# Changing an antibody Fv against a VapC family toxin

The target is a type II toxin-antitoxin system VapC family toxin from a Deltaproteobacteria bacterium.

Target sequence: MDRRVTSRWLFDTSVYVAVLRDEAFAREFRPRYLRDIPHTHFSSVVAQELLAGARTPRHERQAGALYEPFERARRFVTPSHRVWKETGTLLAALARKQPRLRSKLARGFLNDVLIALSARGIGAAVVTRNGEDFRLIQQFRTFGLDVI

Starting heavy chain (HC) and light chain (LC), each numbered sequentially: VH: DVQLQESGPSLVKPSQTLSLTCSVTGDSILNFFWSWIRKFPGNRLEYMGYVSFSGSAIYNPSLKSRISITRDTSKNQYYLDLNSVTTEDTATYYCANMDKDYWGQGTLVTVSA VL: DIVLTQSPATLSVTPGNSVSLSCRASQSVGDFLHWYQQKSHESPRLLIKFASESASGIPSRFSGSGSGTDFTLSINSVETEDFGMYFCQQDDSYPVTFGGGTKLEIK

Structure prediction before any mutation:
Amino acid sequence: MDRRVTSRWLFDTSVYVAVLRDEAFAREFRPRYLRDIPHTHFSSVVAQELLAGARTPRHERQAGALYEPFERARRFVTPSHRVWKETGTLLAALARKQPRLRSKLARGFLNDVLIALSARGIGAAVVTRNGEDFRLIQQFRTFGLDVI
Amino acid sequence: DVQLQESGPSLVKPSQTLSLTCSVTGDSILNFFWSWIRKFPGNRLEYMGYVSFSGSAIYNPSLKSRISITRDTSKNQYYLDLNSVTTEDTATYYCANMDKDYWGQGTLVTVSA
Amino acid sequence: DIVLTQSPATLSVTPGNSVSLSCRASQSVGDFLHWYQQKSHESPRLLIKFASESASGIPSRFSGSGSGTDFTLSINSVETEDFGMYFCQQDDSYPVTFGGGTKLEIK
């Protein structure tokens, strides 16, 4: 996979949650989604976050409807051993550089790092509604980031 | 074939804003990340920043507060604004997509009283 | 910022001979190190990506090696069209940085 071609997309959980929960956003985002879906990958980290947040069988079916097509198309991205190692190194470096952020690093930030470094590994751009966490990751490693 | 072309003034006075346009043909600026790079006298290259598909930007920290990179999707153009220039900003300015290795020809901007 | 130090600053060579250009990073960049050529009055051109991968359309006499902090661009049997500036560039972390360049000139 050519890591310098950034015409691939990896949407984070915030985008999919907004699609499921915000009708106006879903309507406005639909043209982009349909245009970009042939080049979009789905993160296994995002899938587990969507499933973990599912409170009902209906929520589970909604999550499945989002990620199952990517499983069938073999466009699922799972953090590699290298990505896991780099995630650990990055979290340690950030904790040393900005100790005030240590509690933030212990909660959900791990998943954002895994998503970012997975995207970096395949030359995909991360698309997110939450730019703050991803811009913090960018202080340590480059990756394509589109904040919507 | 994709072409990038820089346009704008070749001479800017100190303290003014340097404004450049990159016109892109053969590809949509909505598909990629679009950068500005400059080369100083003496062949030193500096990455200035990029603008993303949705219009968000990343800037070299050395230029923060002075730099703005924006886009106009209807014209398929993106822009550089560099405020409060000094003679140290004299350089050849390139627009580029570094992932695809697309570069403009470069435009020399001289900052001089 | 990651500093890329290129050496030598100028390299004089007779066409037909082979040369090696050095790039050293102030901290590890993994393999996120790329090489550009820029001839007089031209835009930069990507030669090598990710330390050792040839860019599209680049002659096989150009090759790259290294990882981490020490990188080499090799040009076997230099041709007259190869004279110009050579830059290494890293995009392992922001800001993206370039080396100071090596000028390849006719001896």

Every structure and every verdict on binding here comes from prediction rather than measurement.

## Candidate 1: LC F32->W

Q: If LC F32->W were the only difference from the starting design, would predicted binding remain the same?

A: No, it would increase greatly. In CDR-L1, phenylalanine lies against target R120, while tryptophan reaches both R120 and R3. Its broader ring probably offers more surface to these flat arginine groups. HC F32 also gains contact with target T6, S7 and R8. The change is kept.

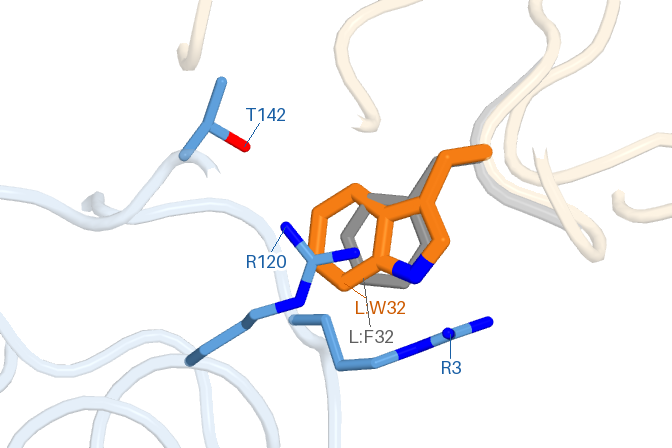
LC F32->W near target R3, R120 and T142, with the old side chain gray, the new one orange and target residues blue. Only one of the repeated predictions is pictured each time, with dashes for its possible hydrogen bonds; a bond that most other predictions lack is treated as absent in the text.

## Candidate 2: HC S54->Y

Q: Is predicted binding gained or reduced with HC S54->Y?

A: Sharply reduced. This CDR-H2 serine hydrogen-bonds to target R32 and D146. With tyrosine, the binder has no reliable placement, so its contacts are unknown. A bulky ring plausibly cannot fit where the small hydroxyl does.

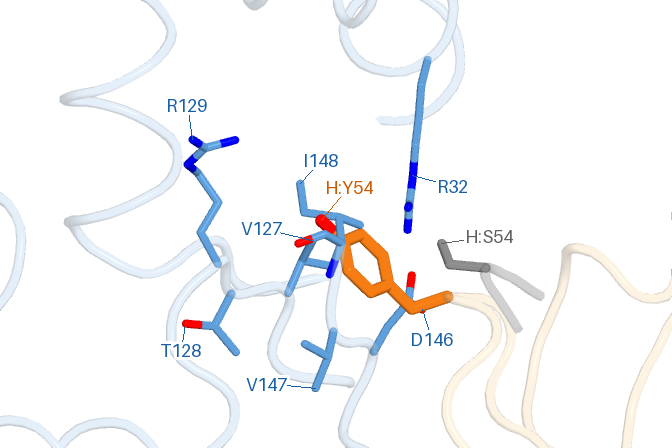
HC S54->Y laid onto the earlier pose, near target R32, D146 and V147.

## Candidate 3: HC S52->R

Q: If you tried HC S52->R, what would you anticipate for binding?

A: A large predicted decline. The serine, also in CDR-H2, nestles against target D146 and hydrogen-bonds to it. Arginine could in principle pair with aspartate, but no dependable complex emerges, which suggests it is too long for this site.

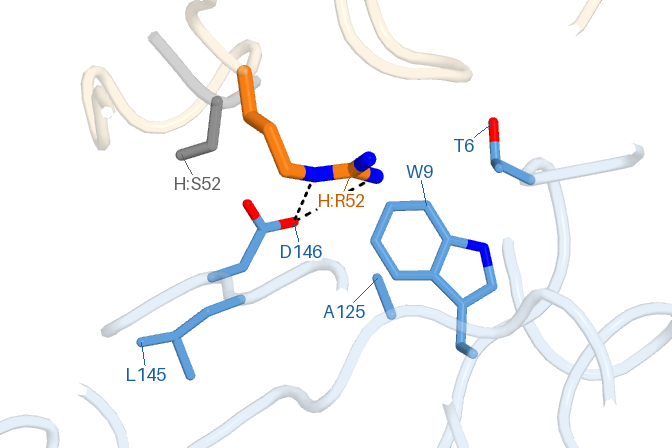
HC S52->R near target W9, A125, L145 and D146.

## Candidate 4: HC A57->V

Q: If HC A57->V were the only difference from the best design so far, would predicted binding stay the same?

A: No, it would fall steeply. Both residues hydrogen-bond to target R135 through the CDR-H2 backbone, so the local contact does not explain the drop. Elsewhere, HC F32 loses target V5, R8 and W9, while HC F33 and D99 gain contact with target T6.

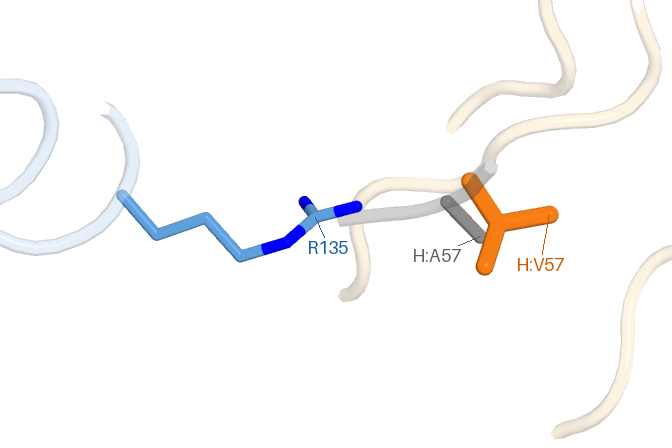
HC A57->V beside target R135.

## Candidate 5: HC S54->E, HC I58->M and LC W32->D

Q: Is predicted binding gained or reduced with HC S54->E, HC I58->M and LC W32->D?

A: Greatly reduced. Beforehand, HC S54 bonds to target R32 and D146, HC I58 rests on target Q138, and LC W32 meets target R3 and R120. The new arrangement is too uncertain to read. Glutamate may crowd or repel target D146, and aspartate gives up the aromatic surface, but the effects cannot be separated.

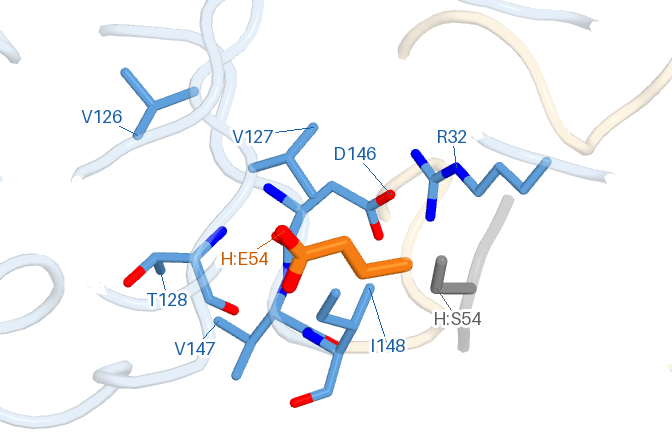
HC S54->E laid onto the earlier pose, near target R32, D146 and I148.

## Candidate 6: HC F32->Y and LC F50->Q

Q: What would you anticipate for binding with HC F32->Y and LC F50->Q?

A: A steep predicted decline. HC F32 in CDR-H1 covers target V5 through W9 and A125, whereas tyrosine only grazes S7. LC F50 in CDR-L2 lies against target R3 and R4, whereas glutamine offers a hydrogen bond to R3. Both positions become more polar and lose packing, so either could be responsible.

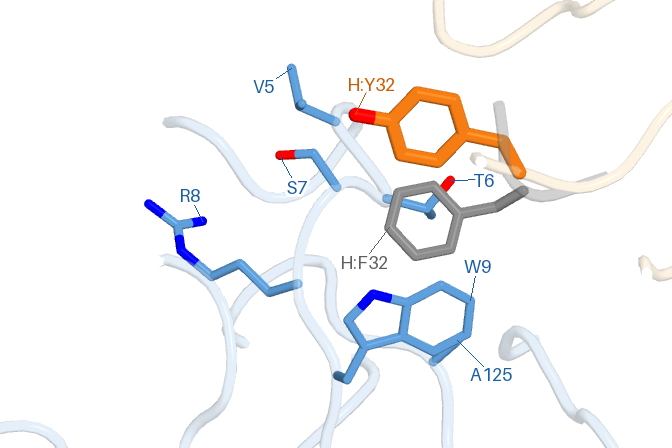
HC F32->Y near target V5 through W9 and A125.

## Candidate 7: LC F50->Q

Q: With LC F50->Q alone, would predicted binding match the best design so far?

A: No, it would be much weaker. Glutamine stays against target R3 but lets go of R4. Although LC H34 picks up target R4, HC A57 loses its bond to target R135. This change is damaging by itself, perhaps because a ring supports the arginines better than a flexible amide.

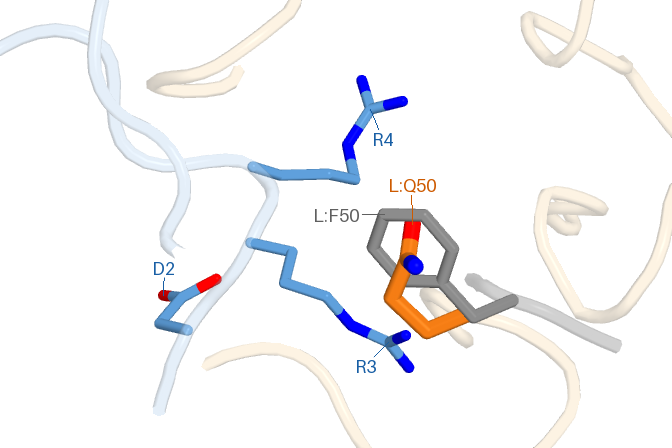
LC F50->Q near target D2, R3 and R4.

## Candidate 8: HC Y50->N and LC F50->I

Q: Is predicted binding gained or reduced with HC Y50->N and LC F50->I?

A: Heavily reduced. HC Y50 in CDR-H2 hydrogen-bonds to target Q138, while the shorter asparagine finds no lasting partner. LC I50 still meets target R3 and R4. HC D99 gains a salt bridge to target R4, but LC E53 approaches the like-charged target D2, and HC F32 loses some packing. The missing tyrosine bond is one of several possible causes.

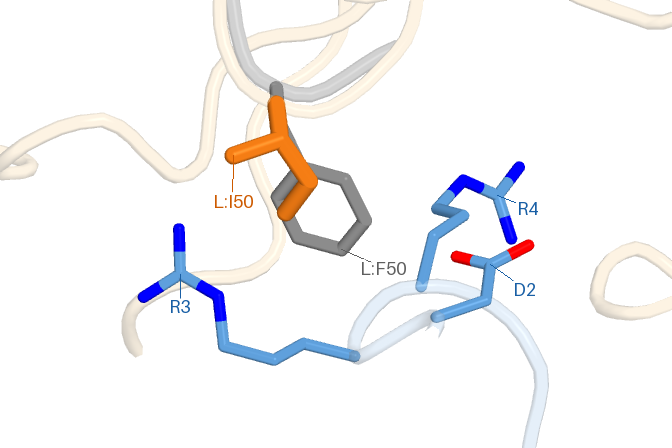
LC F50->I near target D2, R3 and R4.

## Candidate 9: HC I29->V and LC F50->P

Q: If you tried HC I29->V with LC F50->P, what would you expect for binding?

A: A large predicted decline. HC I29 in CDR-H1 has no consistent target contact, while LC F50 supports target R3 and R4. The candidate cannot be placed with confidence. Proline removes the ring and may distort CDR-L2, though an effect of valine within the binder remains possible.

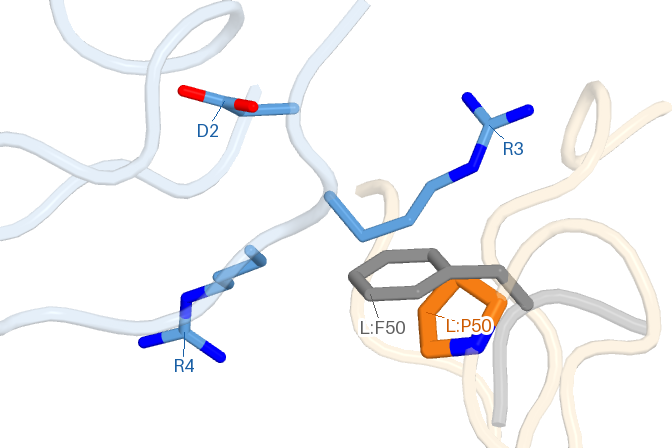
LC F50->P near target D2, R3 and R4.

## Candidate 10: HC A57->T, LC E53->Q and LC D91->S

Q: If HC A57->T, LC E53->Q and LC D91->S were the only differences, would predicted binding remain the same?

A: No, it would increase. HC T57 and LC S91 (CDR-L3) retain their backbone bonds to target R135 and T142, respectively. LC Q53 in CDR-L2 brushes target M1 as well as R3, and LC Y94 gains a hydrogen bond to the backbone of target F143.

Replacing two acids with neutral polar groups may help the light-chain loops settle, but no change is tested alone. Threonine is branched like valine, so branching alone seems unlikely to explain candidate 4. All three changes are kept.

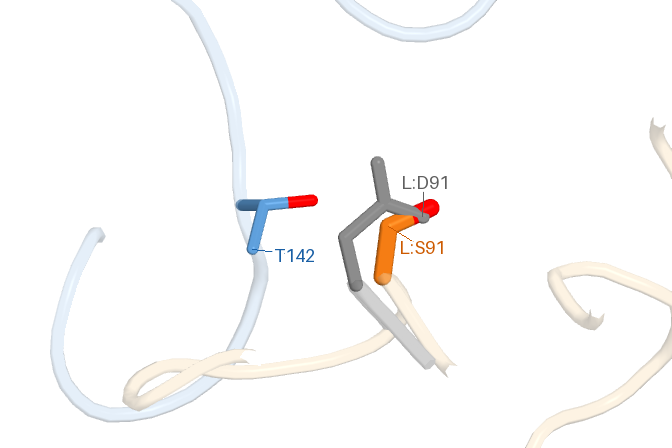
LC D91->S beside target T142.

## Candidate 11: HC F32->Y and HC F33->Y

Q: Is predicted binding gained or reduced with HC F32->Y and HC F33->Y?

A: Reduced. Together, these CDR-H1 phenylalanines cover a patch that includes target W9, A125, G144 and L145. HC Y32 only skims target V5 through S7, and HC Y33 rests on target T6. CDR-H2 also loses hydrogen bonds to target Q138 and D146. The added hydroxyls probably suit this largely nonpolar patch poorly.

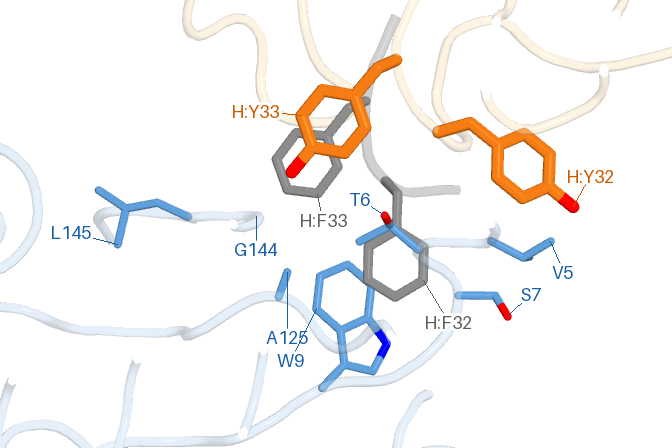
HC F32->Y and F33->Y near target T6, W9, A125 and L145.

## Candidate 12: HC S54->P, LC D92->S and LC S93->D

Q: What would you anticipate for binding with HC S54->P, LC D92->S and LC S93->D?

A: A severe predicted decline. Proline removes the hydroxyl that bonds to target R32 and D146. In CDR-L3, the acid moves from LC D92, which forms salt bridges with target R120 and R141, to a position that only brushes target F140 through T142. Either loss could matter, and there is no trustworthy structure to distinguish them.

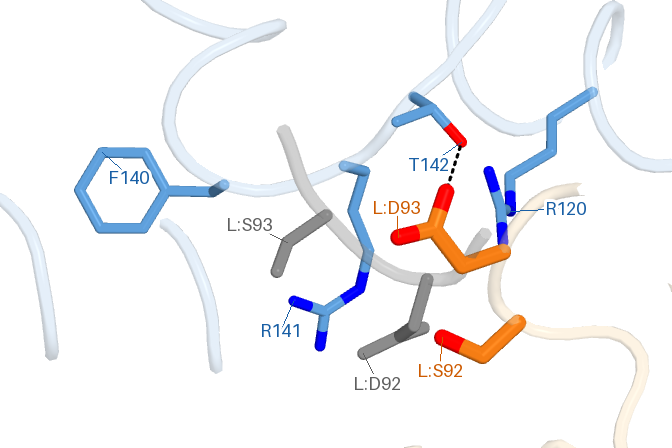
LC D92->S and S93->D near target R120, F140, R141 and T142.

## Candidate 13: HC F53->P and HC K100->T

Q: With HC F53->P and HC K100->T, would predicted binding match the best design so far?

A: No, it would be stronger. In CDR-H2, phenylalanine leans on target R32 and R35, while proline sits against W9 and D146. In CDR-H3, lysine scarcely reaches target S7, while threonine fits against V5. HC Y50 gains a bond to the backbone of target L145, although LC W32 loses target R3, and HC M98 and LC Y36 lose bonds to target R4.

The compact residues may let the heavy chain seat more closely, though neither can take sole credit. Both are kept.

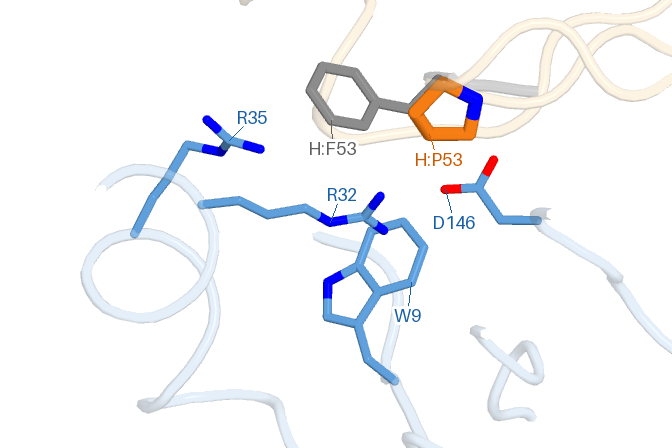
HC F53->P near target W9, R32, R35 and D146.

## Candidate 14: HC S52->L

Q: Is predicted binding gained or reduced with HC S52->L?

A: Greatly reduced. Leucine cannot make serine's hydrogen bond to target D146 and only grazes W9, A125 and L145. The binder shifts, and HC Y50 loses its bonds to target Q138 and L145. Together with the arginine result, this suggests a need for a small polar side chain.

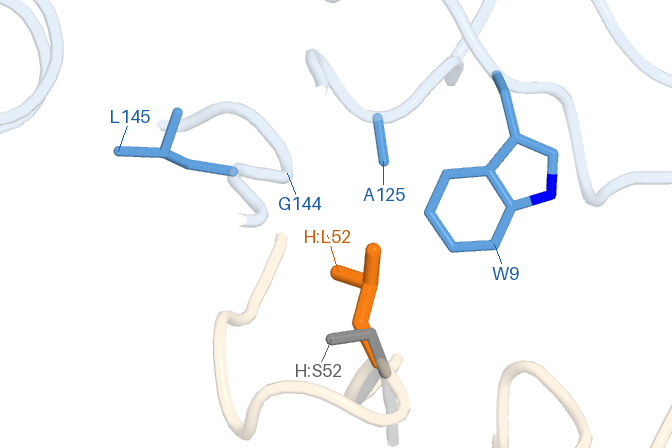
HC S52->L near target W9, A125, G144 and L145, with the old binder laid onto the new pose.

## Candidate 15: HC Y50->R and LC Y94->G

Q: If you tried HC Y50->R with LC Y94->G, what would you expect for binding?

A: A large predicted decline. Arginine trades tyrosine's bonds to target Q138 and L145 for one to the backbone of target F143. LC Y94 lies against target Q138 and T142 and bonds to F143, whereas glycine just skims Q139 and T142. Removing both rings probably leaves this surface poorly covered.

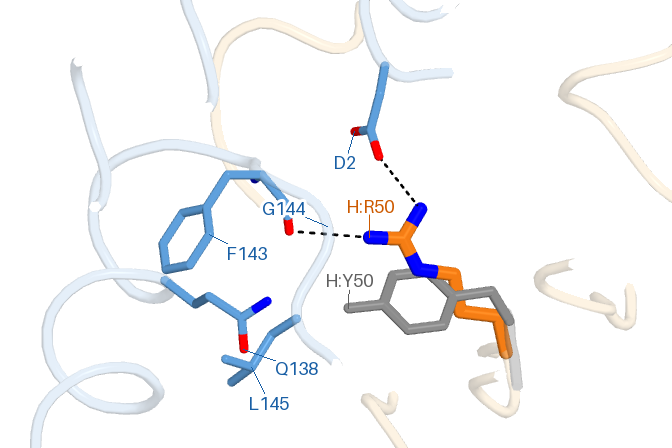
HC Y50->R near target Q138, F143, G144 and L145.

## Candidate 16: HC D27->M and HC T100->Q

Q: If HC D27->M and HC T100->Q were the only differences, would predicted binding remain the same?

A: Yes, roughly. HC D27 in CDR-H1 touches target R4, HC T100 touches target V5, and neither replacement holds a steady contact. Gains elsewhere may compensate, including HC S56 against target V147 and a backbone bond from HC M98 to target R4. The changes are not kept.

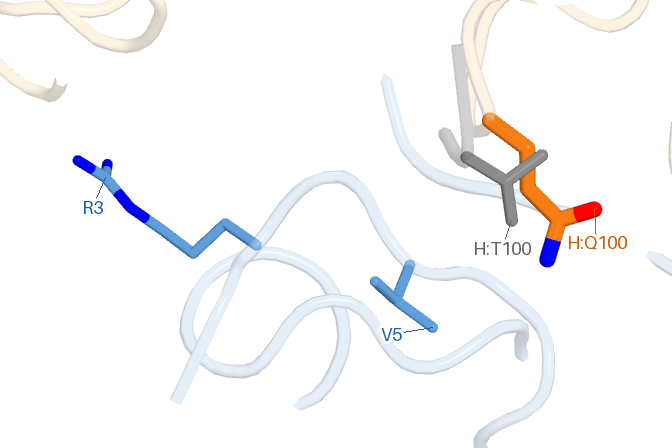
HC T100->Q near target R3 and V5.

## The final design

Candidate 13 is the best overall, with predicted binding far above the start. It carries HC F53->P, A57->T and K100->T, plus LC F32->W, E53->Q and D91->S. Its interface is modelled with confidence.

Final sequence: VH: DVQLQESGPSLVKPSQTLSLTCSVTGDSILNFFWSWIRKFPGNRLEYMGYVSPSGSTIYNPSLKSRISITRDTSKNQYYLDLNSVTTEDTATYYCANMDTDYWGQGTLVTVSA VL: DIVLTQSPATLSVTPGNSVSLSCRASQSVGDWLHWYQQKSHESPRLLIKFASQSASGIPSRFSGSGSGTDFTLSINSVETEDFGMYFCQQSDSYPVTFGGGTKLEIK

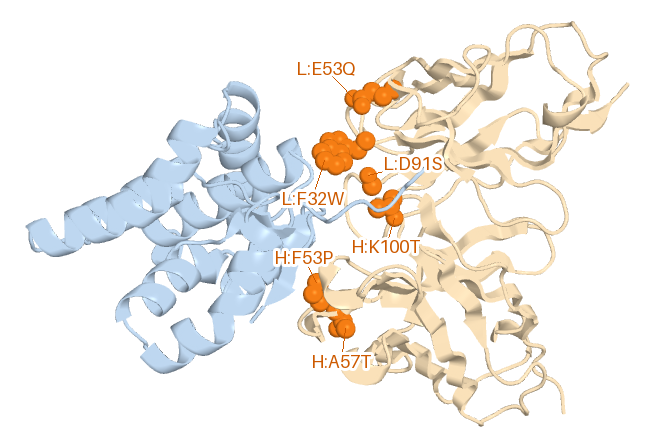
The final complex, with the target pale blue, the binder pale orange and side chains that differ from the start as orange spheres.

## What this target wants from a binder

The predictions favor small hydrogen-bonding side chains around target D146. HC S52 and S54 fill that role, with compact HC P53 between them. Nonpolar rings at HC F32 and F33 suit the surface running from target V5 and T6 to W9, A125 and L145. Tyrosines at HC 50 and LC 94 engage target Q138 and the nearby backbone.

Around target R120, the favored design pairs a broad ring, LC W32, with an acid, LC D92, which also reaches target R141. The tryptophan is the only predicted gain traced to a single change. Neutral polar residues at HC 57, LC 53 and LC 91 are favored as a group.

The predictions argue against bulky residues at HC 52 or 54, valine at HC 57, paired tyrosines at HC 32 and 33, and removing HC Y50 and LC Y94 together. They also favor keeping LC F50: although it is not among the final design's main contacts, every candidate that replaces it fares much worse.